# Shaping an antibody against a HicB-like antitoxin

A phenylalanine on a strand, flanked by a leucine and an isoleucine, marks this site on a bacterial HicB-like antitoxin domain-containing protein. Nearby lies a helical stretch with both nonpolar and charged side chains. The binder is an antibody Fv. All structures and binding effects here are computed, and none is measured in a laboratory.

Target sequence: MEQGQIAFTAVYLKSESGYIGFVEELPGVNSSGRTLEEARATLQKLAAVVFDEERRESEELIAGKEVVRESFRVPIPRG

Starting design: VH: EVQLQQSGAELVRPGALVKLSCKASGFNISTMIMHWVKQRPEQGLEWIGWILFAVDLEIYDPRFRGKASITADTSSNTAYLQLSSLTSEDAAVYYCATQGLSPKHNQMYWGQGTTLTVSA VL: DIQMTQSPSSLFASLGGKVTITCKASQDIRNLLAWFQHKPGKGPRLLIHYASKLAPGIPSRFSGSGSGRDYSFSISNLEPEDIATYYCLQQFSYSTFGGGTKLEIK

This is the structural model for those sequences.
Amino acid sequence: MEQGQIAFTAVYLKSESGYIGFVEELPGVNSSGRTLEEARATLQKLAAVVFDEERRESEELIAGKEVVRESFRVPIPRG
Amino acid sequence: EVQLQQSGAELVRPGALVKLSCKASGFNISTMIMHWVKQRPEQGLEWIGWILFAVDLEIYDPRFRGKASITADTSSNTAYLQLSSLTSEDAAVYYCATQGLSPKHNQMYWGQGTTLTVSA
Amino acid sequence: DIQMTQSPSSLFASLGGKVTITCKASQDIRNLLAWFQHKPGKGPRLLIHYASKLAPGIPSRFSGSGSGRDYSFSISNLEPEDIATYYCLQQFSYSTFGGGTKLEIK
Repeated sequence: MEQGQIAFTAVYLKSESGYIGFVEELPGVNSSGRTLEEARATLQKLAAVVFDEERRESEELIAGKEVVRESFRVPIPRG
Repeated sequence: EVQLQQSGAELVRPGALVKLSCKASGFNISTMIMHWVKQRPEQGLEWIGWILFAVDLEIYDPRFRGKASITADTSSNTAYLQLSSLTSEDAAVYYCATQGLSPKHNQMYWGQGTTLTVSA
Repeated sequence: DIQMTQSPSSLFASLGGKVTITCKASQDIRNLLAWFQHKPGKGPRLLIHYASKLAPGIPSRFSGSGSGRDYSFSISNLEPEDIATYYCLQQFSYSTFGGGTKLEIK
């Protein structure tokens, strides 16, 4: 299983101390930084680690079990 | 069983430097967030910062930048809090805590606390 | 950066009663709010995370609610072991504890 990229939506809010970054699609994945660049870099690292951990846990859950895998795409609701 | 064992009480002089330790068992600290928290007598809890060793991240509350340095030693499974230029304002109980990265493992386990006394 | 205003700072209540504690954030924190119990000589104990989710092993008489900037925490059927100081913690931008609420039971 080769590593790929998944598209997420990052939002950066300006704050008194710099920027707050968060991923709209990943609850609880947030960063703080003195600059936009710092907040972005931290957010990317955290998002990657959280996603990898969720994938690892999923593979652990299904290890040795008969499963069906598929790719599916979900249209994003307007709003 | 997840456990965090903190180092014993410290008595230090103003201007000195101290390094507090937090040894983990039952999990690997390199892939967990390790927090440090300060509590002064008669006062609430203050978050200092955290380390995530696996991706070389350390995040500090702005009030603790220049005062605190958080590190980890994965070979001994121990996190550290270093405090520099100690003053009476640094006298407190210091807690370490671990936190998982996954939303479904969002439990926090806390150490017993380390009392730091600063005396002239 | 984010201020957390926790109210009240202290409470007196009766055994078997109910208390409610609130925390207000200076901005929307996207439900990234936890509640902790802290007793002297011990590390804090997580009760509620993500505003309303009960931590493992915590009795259902503890509850949390709220969203945006406004969050509430309640303890029903108060027991003697509930004597403690309670804190909220936001983790949206850095981490910030509320000022704490000291609960006394008569």

H: and L: mark the binder's heavy and light chains, each numbered sequentially, and target residues have no prefix. Each round tests one replacement against the parent sequence, the best design so far.

## Round 1

In CDR-H2, H:V55 packs against V49 and makes a backbone hydrogen bond to K45. Is predicted binding lower or higher after H:V55L?

Neither; it is essentially the same, so the parent sequence stays. Leucine keeps both contacts and adds packing against K45, but H:W50 loses touch with L46, which may cancel the benefit.

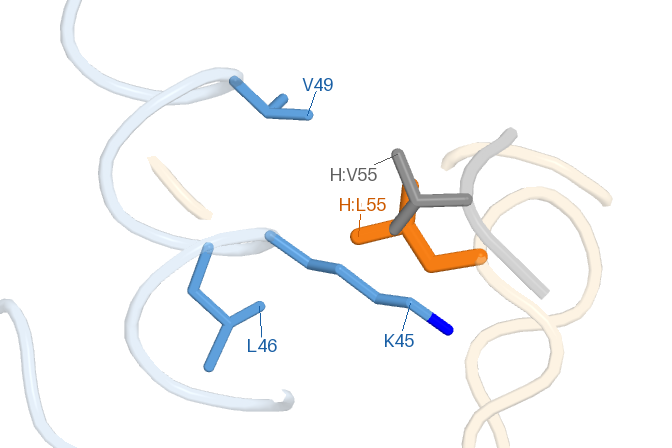
H:V55L beside K45, L46 and V49, with the old side chain gray, the new one orange and target residues blue. Each close-up shows one of several predicted models, with close polar atoms joined by dashes; the discussion ignores those that don't recur across predictions.

## Round 2

L:R30, in CDR-L1, rests against F22. Good or bad for predicted binding: L:R30G?

Bad, and valuable packing may be the casualty. Glycine cannot be placed with confidence, so the reason is uncertain, but it has no side chain to cover F22. Arginine stays.

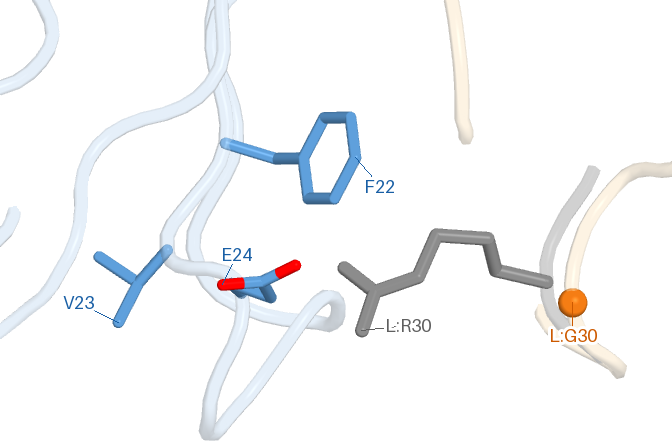
L:R30G with F22, V23 and E24.

## Round 3

Should L:R30Y, replacing that same arginine against F22, be considered a gain-of-binding variant?

No, predicted binding is neutral, and arginine stays. Tyrosine leans on P27 instead, while H:W50 and H:L57 lose L46 and L:F92 loses L13. Its ring may offer just enough packing to compensate.

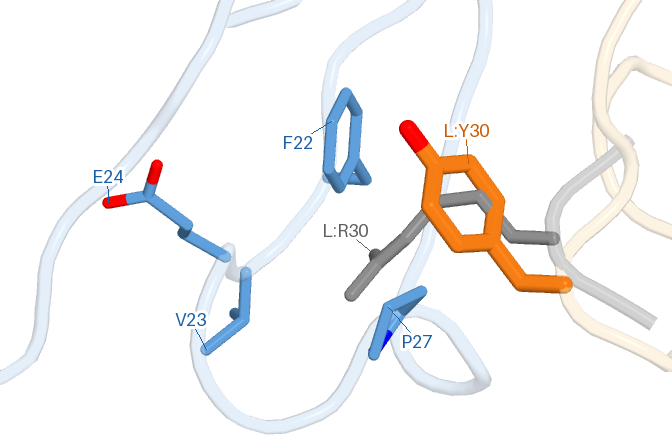
L:R30Y with F22, E24 and P27.

## Round 4

L:Y94, in CDR-L3, packs against S32 and hydrogen-bonds to it through the backbone. Is predicted binding lower or higher after L:Y94T?

Lower, so tyrosine is kept. The model leaves threonine's position uncertain. A short, branched side chain may be unable to cover the strand as the ring does.

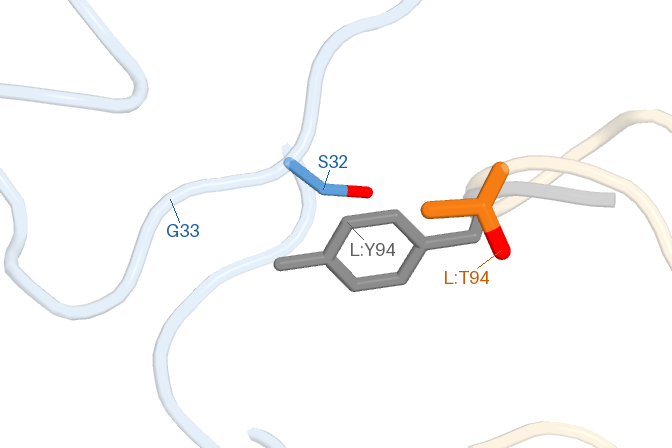
L:Y94T beside S32 and G33.

## Round 5

H:D56, in CDR-H2, only grazes K45. Good or bad for predicted binding: H:D56S?

Neither good nor bad, and the parent sequence stands. Serine is just as peripheral, suggesting that aspartate's charge contributes little here.

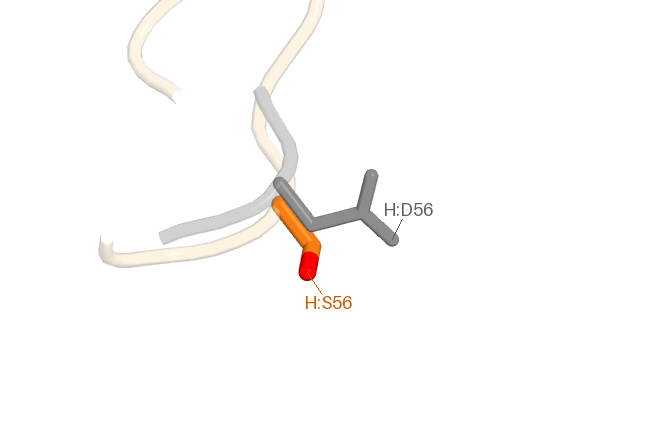
H:D56S, with no target residue near enough to draw.

## Round 6

H:L101, in CDR-H3, packs against V49 on the helix. Should H:L101D be considered a gain-of-binding variant?

No, it is predicted to lose a great deal of binding and is discarded. Aspartate has no reliable modelled position. It probably sacrifices nonpolar packing while bringing a negative charge close to V49 and the helix's glutamates.

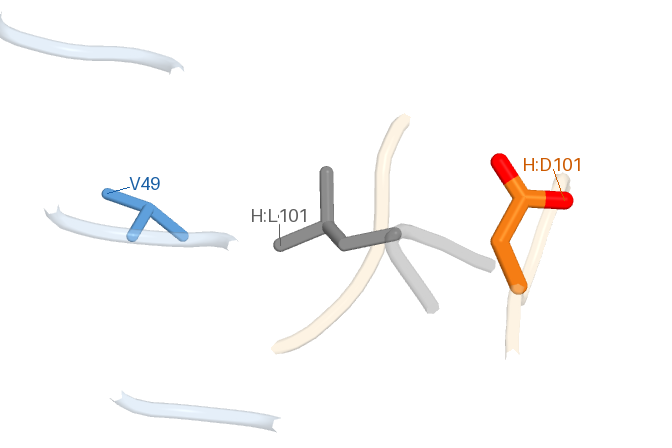
H:L101D near V49, with the variant laid onto the earlier design's pose.

## Round 7

H:H105, also in CDR-H3, packs against E57 and hydrogen-bonds to it. Is predicted binding lower or higher after H:H105R?

Neither; it is about the same, and histidine remains. Arginine keeps the packing and forms a salt bridge with E57. Competition from water may make that pairing worth no more than the hydrogen bond.

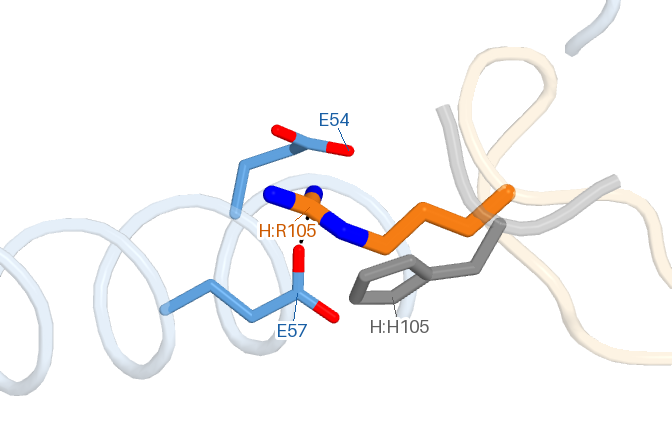
H:H105R beside E54 and E57.

## Round 8

H:P103, in CDR-H3, just brushes V50 and E54. Good or bad for predicted binding: H:P103L?

Good, and it enters the parent sequence. Leucine packs against both residues and makes a backbone hydrogen bond to E54. H:S102 switches its hydrogen bond from E54 to E57, while H:H105 loses its bond to E57. The gain plausibly comes from fuller packing and from the backbone NH that proline lacks.

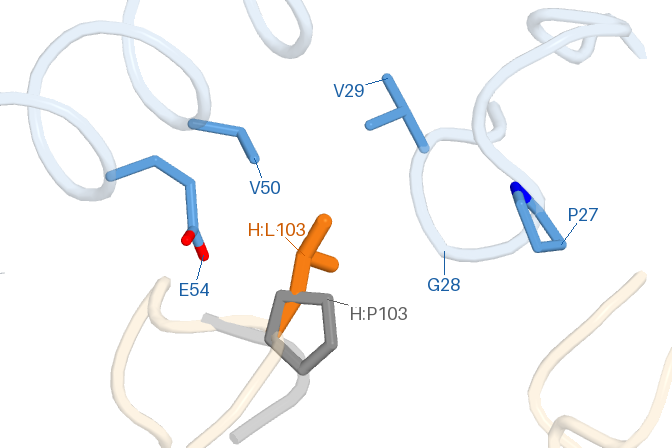
H:P103L with V29, V50 and E54.

## Round 9

L:L32, in CDR-L1, lies against G28. Should L:L32N be considered a gain-of-binding variant?

Yes, it is predicted to gain binding and is carried forward. Asparagine hydrogen-bonds to N30, and L:F92 trades a backbone hydrogen bond to N30 for packing against it. An amide probably suits this polar strand residue better than leucine does.

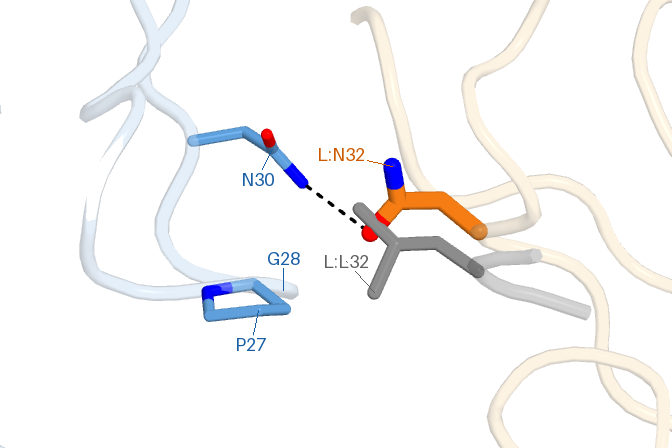
L:L32N with P27, G28 and N30.

## Round 10

H:L57, in CDR-H2, nestles against T42, K45 and L46. Is predicted binding lower or higher after H:L57Q?

Lower, so leucine stays. Glutamine hydrogen-bonds to T42 but gives up the packing. Although H:A54 now meets V49, H:W50 loses L46, H:V55 loses its bond to K45 and H:L101 loses contact with E53. A polar tip seems a poor substitute for leucine's fit.

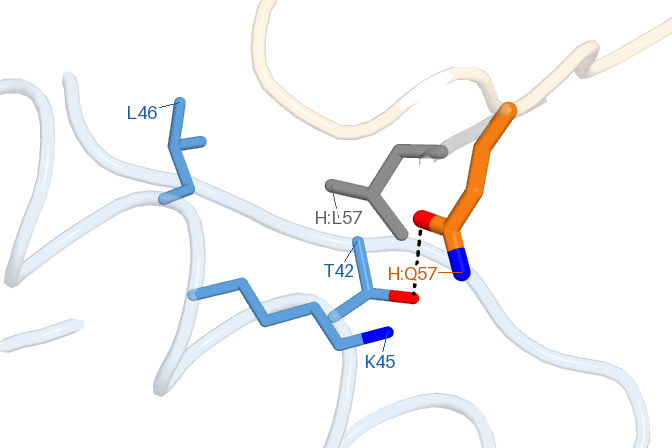
H:L57Q beside T42, K45 and L46.

## Round 11

Good or bad for predicted binding: H:L57W, at that same spot against T42, K45 and L46?

Bad, and leucine is again retained. Tryptophan packs against A41, T42 and K45 and hydrogen-bonds to T42, but misses L46. H:W50 and H:L52 gain helix contacts, while the H:V55 bond to K45 and the H:L101 contact with E53 disappear. Both replacements here lose this position's packing on L46, suggesting that fit matters more than bulk.

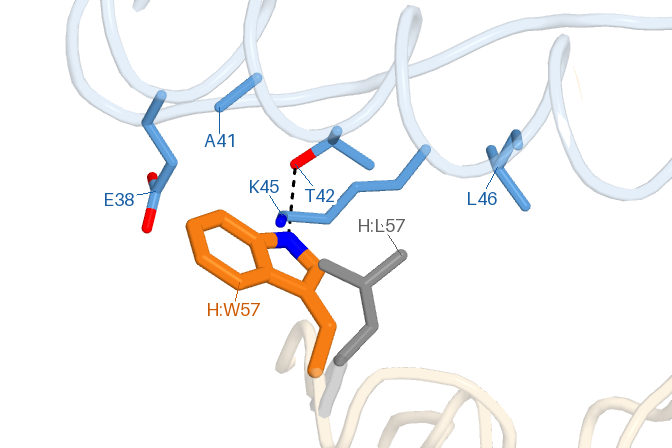
H:L57W with A41, T42, K45 and L46.

## Round 12

The parent sequence still has L:R30 against F22. Should L:R30F be considered a gain-of-binding variant?

No, it is predicted to lose binding and is set aside. Phenylalanine touches F22 and P27, while L:Y50 loses P27. H:L103 gains packing against V29, and L:N32 bonds to the P27 backbone. These contacts do not explain the decline, or why tyrosine was tolerated in an earlier parent sequence.

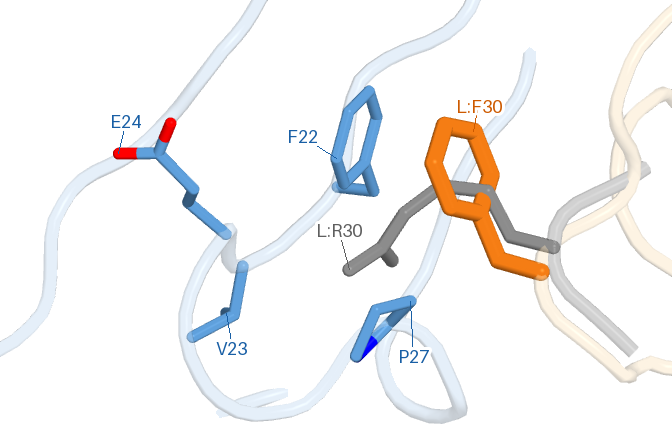
L:R30F with F22, E24 and P27.

## Round 13

H:H105 now makes only glancing contact with E57. Is predicted binding lower or higher after H:H105Y?

Neither; it is essentially unchanged, so histidine stays. Tyrosine packs against E57, and H:L101 reaches V50. With arginine also neutral, this looks like a tolerant position.

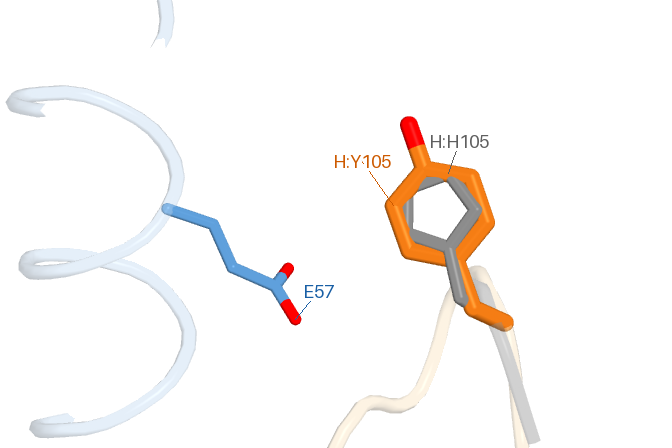
H:H105Y beside E57.

## Round 14

L:S93, in CDR-L3, packs against I20. Good or bad for predicted binding: L:S93G?

Neither good nor bad, and the parent sequence is unchanged. Glycine gives up I20 but makes a backbone hydrogen bond to N30, while L:D1 gains one to E16. These may offset the lost packing.

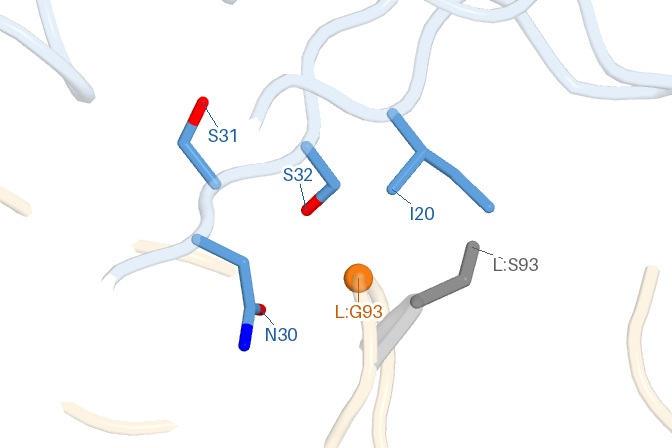
L:S93G with I20, N30 and S32.

## Round 15

Should L:S93I, replacing the same serine against I20, be considered a gain-of-binding variant?

No, predicted binding falls sharply, and the replacement is dropped. Isoleucine still touches I20, but neighboring L:F92 loses L13. The bulky branch may disturb how the loop sits, though the contacts hardly account for so large a loss.

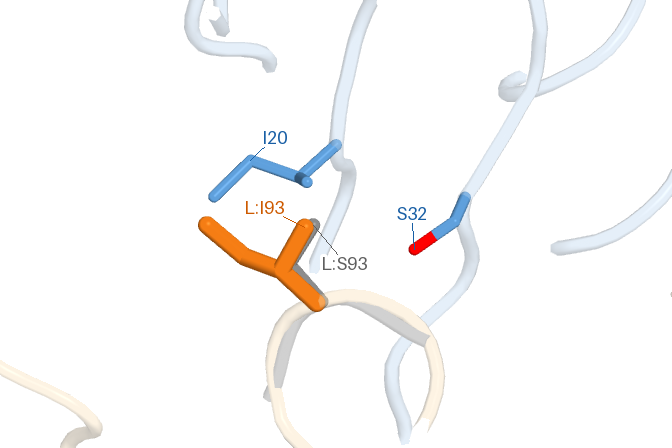
L:S93I beside I20 and S32.

## Round 16

L:S93 remains against I20. Is predicted binding lower or higher after L:S93D?

Higher, and the replacement is kept. Aspartate preserves the I20 packing and adds a hydrogen bond to S32. It probably succeeds by reaching a polar partner that serine, glycine and isoleucine all miss.

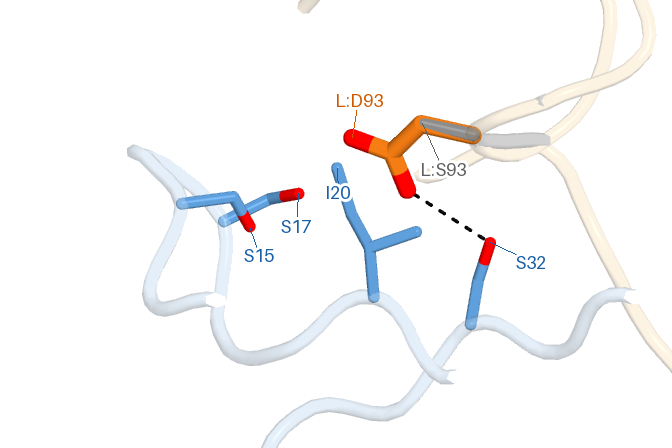
L:S93D with S17, I20 and S32.

## What the target wants

The best design combines H:P103L, L:L32N and L:S93D. It is predicted to bind far better than the starting design, and its interface is modelled with confidence.

Final design: VH: EVQLQQSGAELVRPGALVKLSCKASGFNISTMIMHWVKQRPEQGLEWIGWILFAVDLEIYDPRFRGKASITADTSSNTAYLQLSSLTSEDAAVYYCATQGLSLKHNQMYWGQGTTLTVSA VL: DIQMTQSPSSLFASLGGKVTITCKASQDIRNNLAWFQHKPGKGPRLLIHYASKLAPGIPSRFSGSGSGRDYSFSISNLEPEDIATYYCLQQFDYSTFGGGTKLEIK

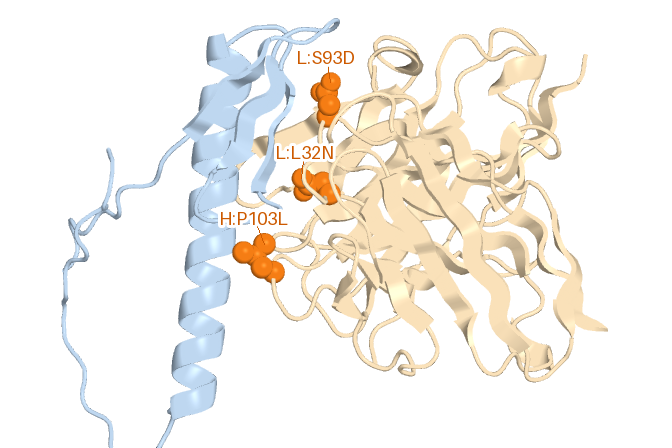
The final complex, with the target pale blue, the binder pale orange and the side chains that differ from the start as orange spheres.

Along the helix, the predictions favor leucines: H:L57 against T42, K45 and L46, H:L101 against V49, V50 and E53, and H:L103 against V50 and the strand residue V29. The acidic end pairs with hydrogen-bond donors and positive charge, with E54 meeting the H:L103 backbone and H:K104, and E57 meeting H:S102.

Along the strands, they favor compact polar side chains, with L:N32 bonding to N30 and L:D93 to S32. Larger residues supply the packing: L:Y94 against S32, L:R30 against F22, and L:F92, never itself replaced, across L13, I20 and F22.

The predictions argue against aspartate at H:101, glutamine or tryptophan at H:57, isoleucine at L:93, threonine at L:94, and glycine or phenylalanine at L:30. The replacements tried at H:55, H:56 and H:105 make little computed difference, even when they add contacts.